Interface variants of a nanobody directed at a bacterial DUF3764 protein

The starting design was a 117-residue nanobody (VHH) modelled against a largely helical face of a bacterial DUF3764 domain-containing protein. All structures and changes in binding described here were computed, by a model that assessed predicted interfaces, and none was measured.

Target sequence, possibly one domain of the protein: MPTVIMRGKLEKSYDHWVAAFDAHESARKAVGLNVLYRGHDLNDSGVIHIVMHTPSMETVSKFMQDNAEYIKESGNVPGSVELTVCSDM

Starting nanobody: EVQLVESGGGLVQPGGSLTLSCAASGFTFSDYSMAWYRQAPGKKRELVAFIFPSGLKAYMDSVKGRFTISRDNAKNSVYLQMNSLRAEDTAVYYCAAYDFLDNTDSWGQGTLVTVSS

Folding the sequences together gives this model.
């Protein structure tokens, strides 16, 4: 099960983004995504980091596509997401 | 200034229903995202539901399928319909408003929901 490290940029406040992100938990769990960490860069609250386990990268891609409007409204700048795919070990 | 006033709490039996309301003033309500939080005695305040200005919404797993968040921008109000209530839903429920441009949160005073037979 891959670990994905995501970095993104916000155009809305972090407090708004994190509340919207946390409210979206049930949608992530429904497809097998498990968040290990979410937060902002220590020196820049407009830069977010997310670490999660995924069944596959296809799952992450489909989830982002199916929930694009929610993700945009949460404040995540379209096209700003950078992914690093890591082993589980 | 920003004011949020929750109402609709009370004592209800397990399996019952309640509707919470939050009246907002002091800001342009249609520009703000709104949320409901709850805090049980001795526990941290936890998110329950979130709603964008557009009406797009989401729920924590513990309440999904039982609770419904809604908003009426004409009445500057947000609502939480709570169905199939359980003892673990007992808490003070708080309304929150999020400013997109600032990291400042606004909170109401809370309304108590007690689920007990």

Residues were numbered sequentially along each chain, not by an antibody scheme. The nanobody's CDR2 lay across two helical stretches of the target, around His16 to Ala23 and Glu69 to Ser74. CDR3 met target Lys12 to Ala19, where a loop entered a helix, and CDR1 reached target His16. The framework extended the interface toward target Asp22, Ser26 and Lys29. Each variant was made from, and compared with, the best design so far, termed the incumbent.

1. The double mutation F50Y and F100D ranked far lower than the starting design. In the binder, Phe50 of CDR2 had rested against target His16, Ala19, Ala20 and Ala23, and Phe100 of CDR3 against target Lys12 and His16. The variant could not be placed reliably on the target. Both mutations added polarity at packed positions, but this comparison could not separate their effects.

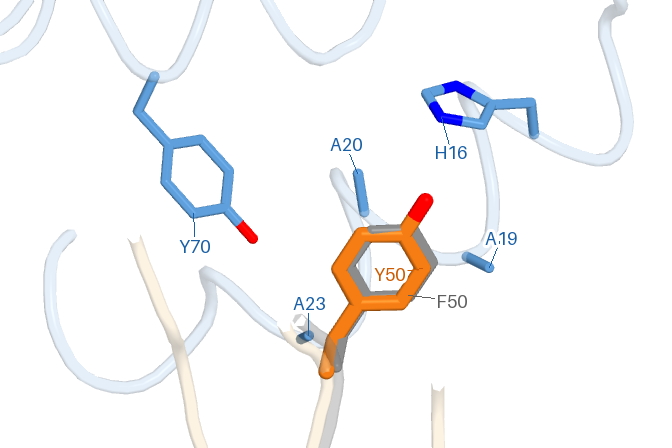
F50Y beside target His16, Ala19, Ala20, Ala23 and Tyr70, with the old side chain gray, the new one orange and target residues blue, as in all close-ups. Only one of the repeated predictions is pictured each time, with dashes for its possible hydrogen bonds; the text goes by what most predictions agree on, which may be fewer bonds.

2. S33N, in CDR1, was predicted to be strongly deleterious. Binder Ser33 had formed a hydrogen bond with target His16, and with asparagine there the model found no dependable binding arrangement. Asparagine can also form hydrogen bonds, so its greater size or different geometry may have been the difficulty.

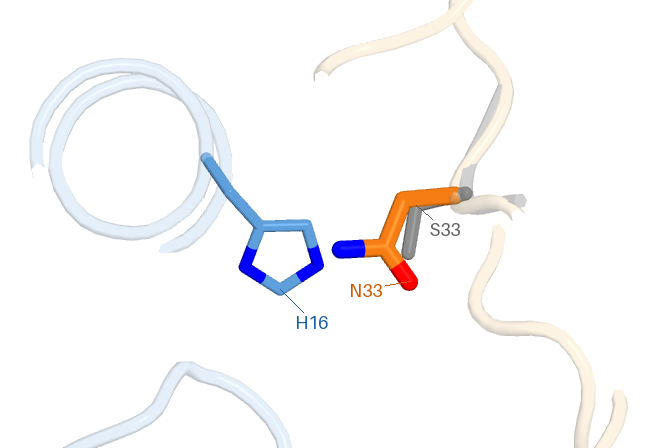
S33N and target His16, with the variant superimposed on the earlier design's pose.

3. With F50Y alone, the modelled interface deteriorated sharply. The binding orientation was again uncertain, so this mutation sufficed for a loss like that in variant 1, leaving the effect of F100D unknown. The target patch beneath binder Phe50 consisted mostly of alanines, which probably offered an added hydroxyl neither room nor a good partner.

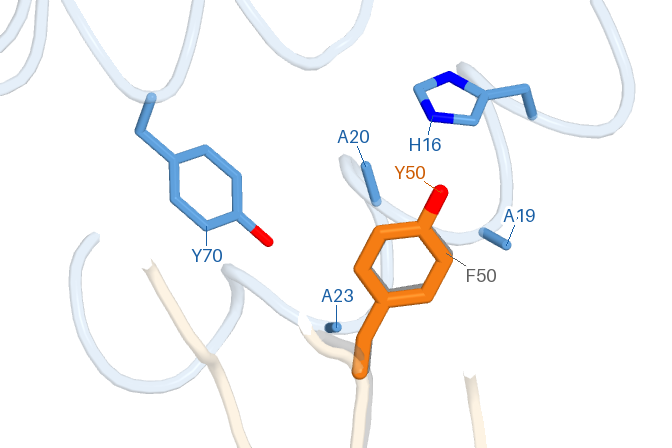
F50Y with target His16, Ala19, Ala20, Ala23 and Tyr70.

4. F100H, in CDR3, was computed to be favorable, and this variant became the incumbent. Binder His100 kept the contact with target Lys12 and the main-chain hydrogen bond to target Ser13, but no longer lay against target His16. A smaller, more polar ring may have suited the surroundings of the lysine, although no new contact accounted for the gain.

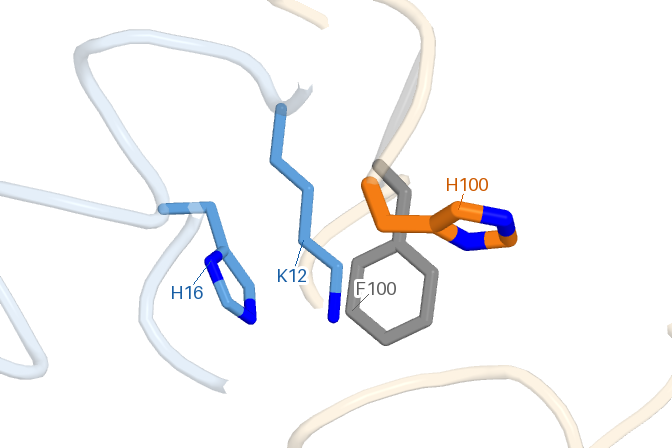
F100H with target Lys12 and His16.

5. Combining Y98E and H100E in CDR3 gave a variant that ranked far below the incumbent. Binder Tyr98 had covered target Asp15, His16 and Ala19, while His100 had adjoined target Lys12. No trustworthy placement was obtained for the variant. Loss of aromatic packing and added negative charge near target Asp15 were plausible causes, but neither mutation could be blamed individually.

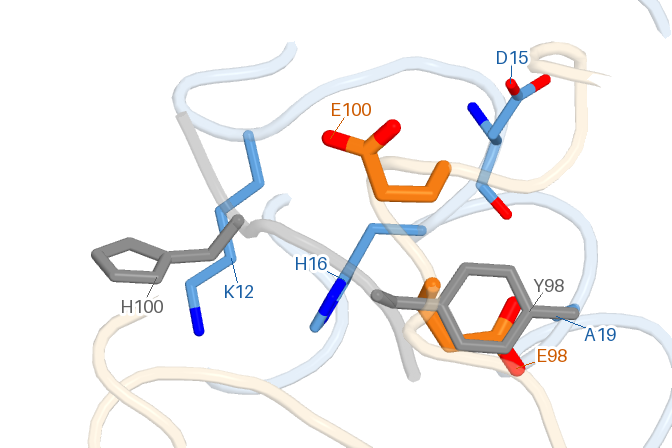
Y98E and H100E with target Lys12, Asp15, His16 and Ala19.

6. L56R, in CDR2, improved the modelled interface greatly and was carried forward with His100. Binder Leu56 had lain against target Glu69 and Tyr70. Arginine preserved the Tyr70 contact and formed a salt bridge with target Glu73. It probably suited this acidic helix because its aliphatic stem could still pack while its charged tip paired with a carboxylate.

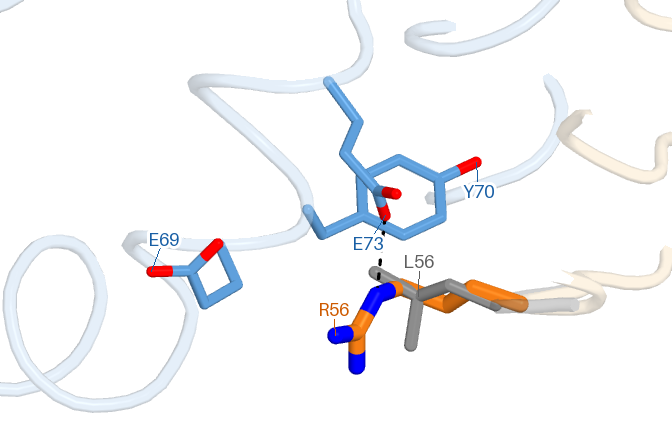
L56R with target Glu69, Tyr70 and Glu73.

7. N103D, in CDR3, was predicted to be neutral and was not retained. In the incumbent, binder Asn103 only grazed target Ser13 and Asp15, and the aspartate made no persistent contact with the target. There was apparently little to lose, and the new charge may have stayed far enough from target Asp15 to avoid a penalty.

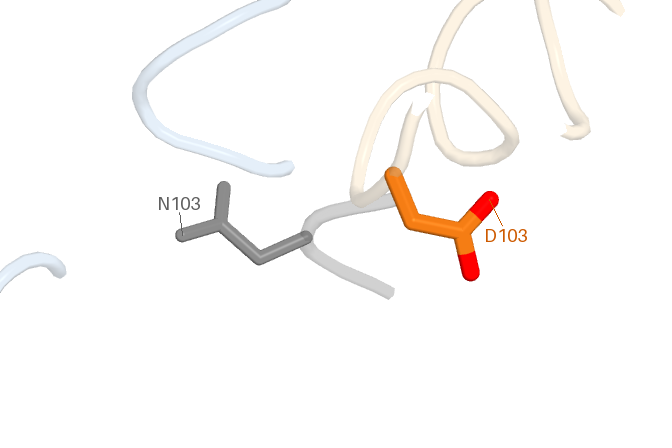
N103D, with the previous binder superimposed on the new pose and no target residue near enough to draw.

8. Together, R56F and Y98L were computed to be highly unfavorable. The first removed the binder charge that had paired with target Glu73, and the second removed the ring that had covered target Asp15, His16 and Ala19. The resulting complex was too uncertain for new contacts to be read, and the loss could not be divided between the CDR2 and CDR3 mutations.

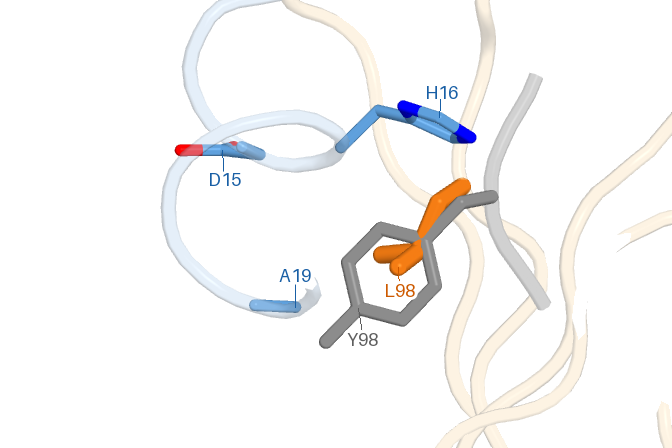
Y98L with target Asp15, His16 and Ala19.

9. Y98L by itself ranked lower than the incumbent. Binder Leu98 still touched target His16 but lost Asp15 and Ala19, suggesting that the broad tyrosine ring spanned this part of the helix better than a branched aliphatic group. The decline was smaller than in variant 8, which implied that R56F had added to the loss there.

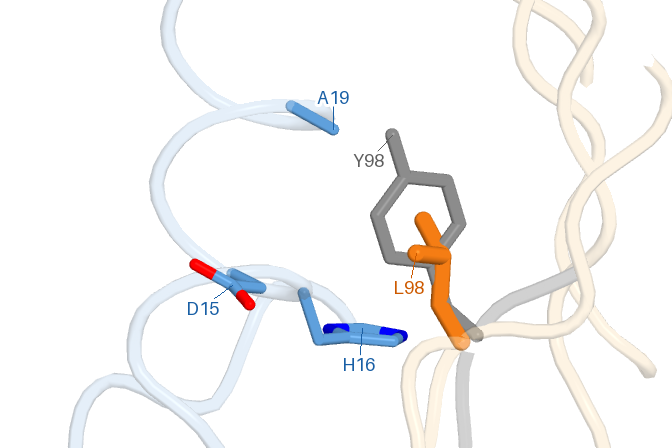
Y98L beside target Asp15, His16 and Ala19.

10. The modelled interface deteriorated severely when S54H and R56V were introduced into CDR2. Both original binder residues had engaged target Glu73, Ser54 through a hydrogen bond and Arg56 through the salt bridge. The variant had no well-defined position on the target. Disturbing both partners of one carboxylate may have been responsible, though the share of each mutation was unresolved.

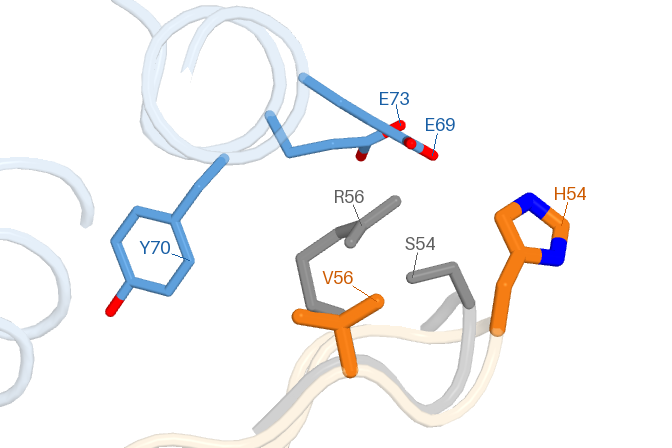
S54H and R56V with target Glu69, Tyr70 and Glu73.

11. The single mutation S54N was predicted to be deleterious. The hydrogen bond from binder Ser54 to target Glu73 gave way to a marginal contact. The short serine side chain seemed to hold its hydroxyl at a suitable distance from the carboxylate, an arrangement that the longer amide did not reproduce despite being polar too.

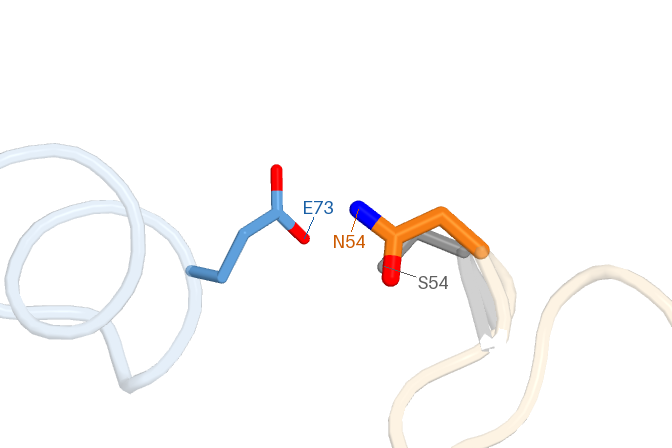
S54N with target Glu73.

12. The CDR3 pair H100P and L101Y ranked higher and joined Arg56 in a new incumbent. Binder Pro100, like histidine, rested against target Lys12 and kept the main-chain hydrogen bond with Ser13. Binder Leu101 had made no lasting contact, whereas Tyr101 brushed target Glu11 and Ser13. Elsewhere, binder Met60 gained packing against target Ala23, and binder Asn103 against target Asp15. Proline may have stiffened the loop, or tyrosine may have adjusted its seating, but the gain could be assigned only to the pair.

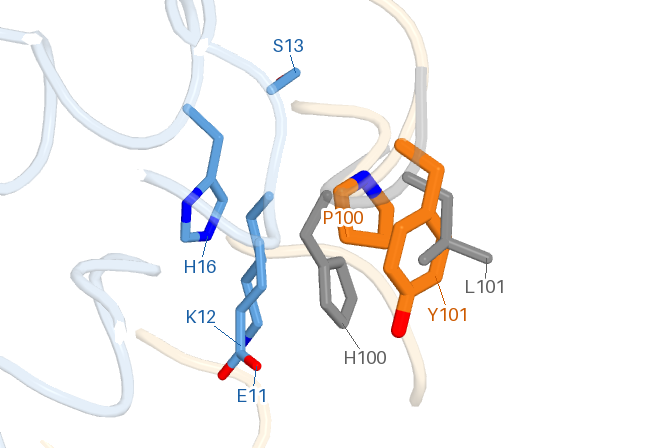
H100P and L101Y with target Glu11, Lys12, Ser13 and His16.

13. D102E, in CDR3, left the ranking essentially unchanged, and the incumbent was kept. Binder Asp102 had only a glancing contact with target Ser13, while Glu102 made a hydrogen bond to it through the backbone. The mutation preserved the charge, and the extra bond in the model brought no evident advantage.

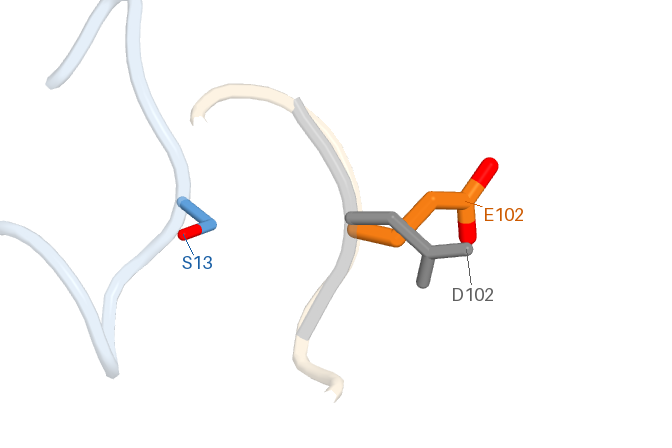
D102E with target Ser13.

14. A58L, in CDR2, was computed to be unfavorable. Binder Ala58 had fitted against target Ala23 and Tyr70, and leucine kept both contacts while also reaching His24. Binder Arg56 gained contact with target Glu69, but binder Leu47 lost target Asp22, and binder Asp61 was no longer near the like charge of target Glu25. These scattered changes suggested that the extra bulk had shifted the nanobody out of a closer fit.

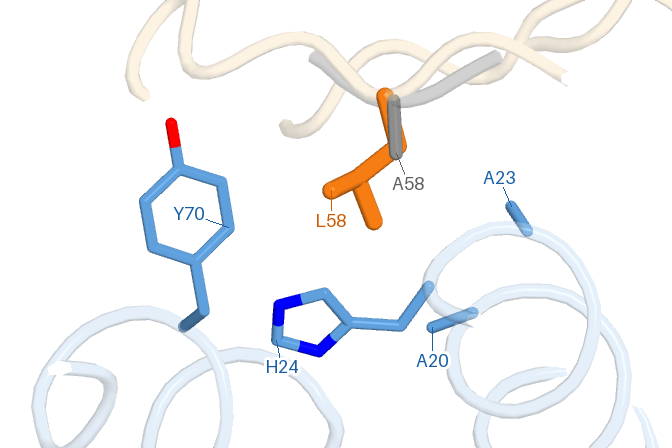
A58L with target Ala20, Ala23, His24 and Tyr70.

15. The CDR3 variant D99L ranked lower. Binder Asp99 had made a backbone hydrogen bond to target Ser13, whereas leucine had no stable target contact. Binder Leu47 exchanged target Asp22 for Ala19, and binder Met60 picked up Asp22. Binder Phe50 also lost target Ala23, and binder Asp61 lost its hydrogen bond to target Ser26. Although its own bond involved the backbone, the aspartate may have supported a loop shape on which the wider fit depended.

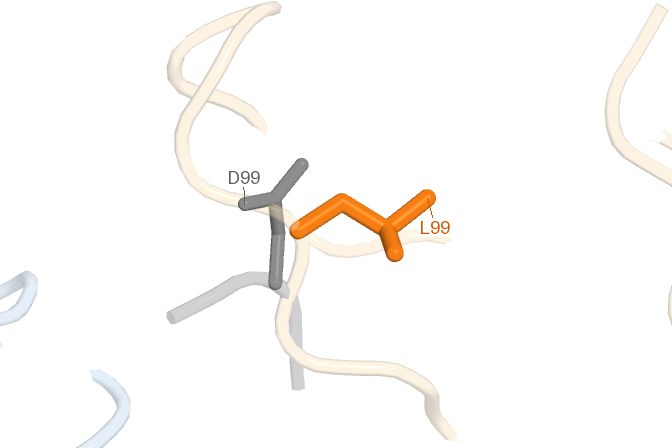
D99L, with no target residue close enough to be shown.

16. With R56I, the modelled interface deteriorated. Binder Arg56 had lain along target Tyr70 and Glu73 and formed the salt bridge with the latter. Isoleucine instead contacted target Glu69 and Tyr70, much as the original leucine had. Binder Asp61 no longer approached the like-charged target Glu25, but any relief was insufficient. Taken with variant 6, this pointed to charge pairing as the advantage of arginine.

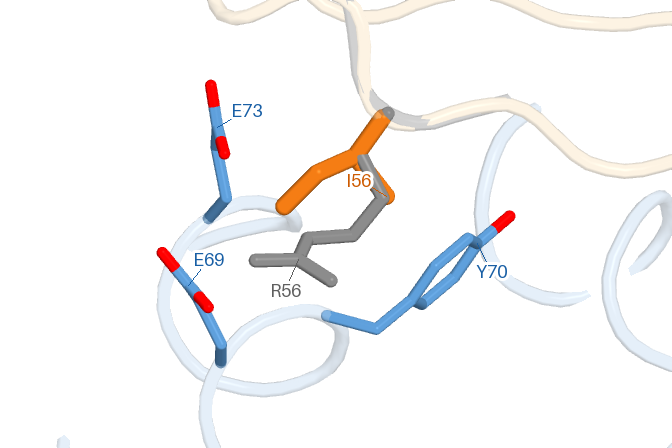
R56I with target Glu69, Tyr70 and Glu73.

17. F52M, in CDR2, was predicted to be deleterious. Binder Phe52 had bridged the two helical stretches of the target, touching His16 and Ala20 on one and Tyr70, Glu73 and Ser74 on the other. Methionine retained only the second group. A new backbone hydrogen bond from binder Ser54 to target Glu73, and contact between binder Arg56 and target Glu69, did not compensate. The wide, rigid ring was probably better able to engage both sides.

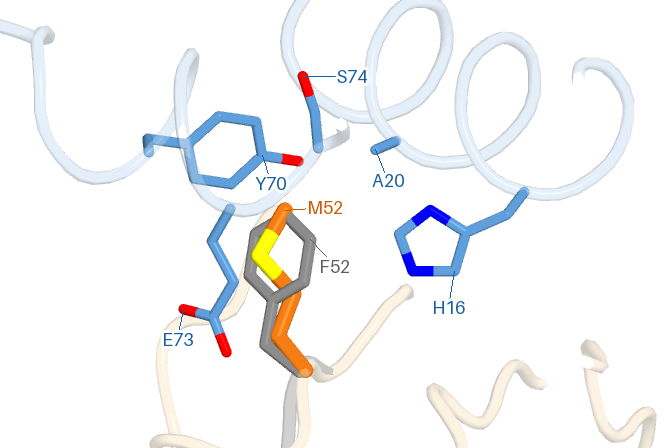
F52M with target His16, Ala20, Tyr70, Glu73 and Ser74.

18. P100Q ranked about level with the incumbent, so proline remained. Binder Gln100 preserved the packing against target Lys12 and the main-chain bond with Ser13, adding a hydrogen bond to Lys12 and contact with His16. Binder Tyr101 also came to rest against target Lys12. Greater flexibility may have offset these additions, but the contacts alone did not explain the lack of change.

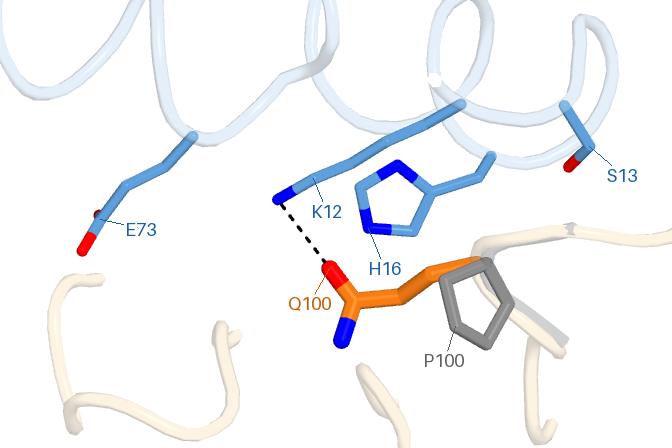
P100Q with target Lys12, Ser13, His16 and Glu73.

The best design overall was variant 12, which differed from the start by L56R, F100P and L101Y. It ranked far higher than the starting design, and its interface was predicted with confidence.

Final nanobody: EVQLVESGGGLVQPGGSLTLSCAASGFTFSDYSMAWYRQAPGKKRELVAFIFPSGRKAYMDSVKGRFTISRDNAKNSVYLQMNSLRAEDTAVYYCAAYDPYDNTDSWGQGTLVTVSS

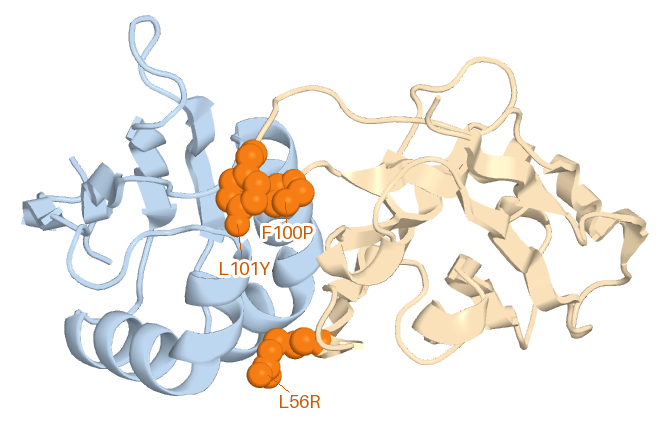
The whole final complex, with the target pale blue, the binder pale orange and side chains that differ from the start as orange spheres.

Taken together, the predictions favored a binder with an aromatic center over the target's helices. This comprised Phe50 on the patch formed by target Ala19, Ala20 and Ala23, Phe52 spanning target His16 and Tyr70, and Tyr98 over target Asp15, His16 and Ala19. Small binder residues were preferred beside these rings, with Ser33 hydrogen bonded to target His16, Ser54 to target Glu73, and Ala58 tucked against target Ala23 and Tyr70. The largest computed gain came from arginine at binder position 56, which supplied both packing and a positive charge for target Glu73. Framework residues Leu47, Met60, Asp61 and Lys64 also contacted the target, but their preferences were not tested.

In CDR3, the predictions favored keeping Asp99 and the backbone hydrogen bonds to target Ser13. Binder position 100 was more permissive, with histidine ranking above phenylalanine, and proline and glutamine about equal when followed by Tyr101. Conservative mutations at binder positions 102 and 103 made little difference. The binder changes to avoid, according to the model, were a hydroxyl on the ring at 50, larger side chains at 33, 54 or 58, loss of the rings at 52 or 98, and hydrophobic replacements for Arg56 or Asp99.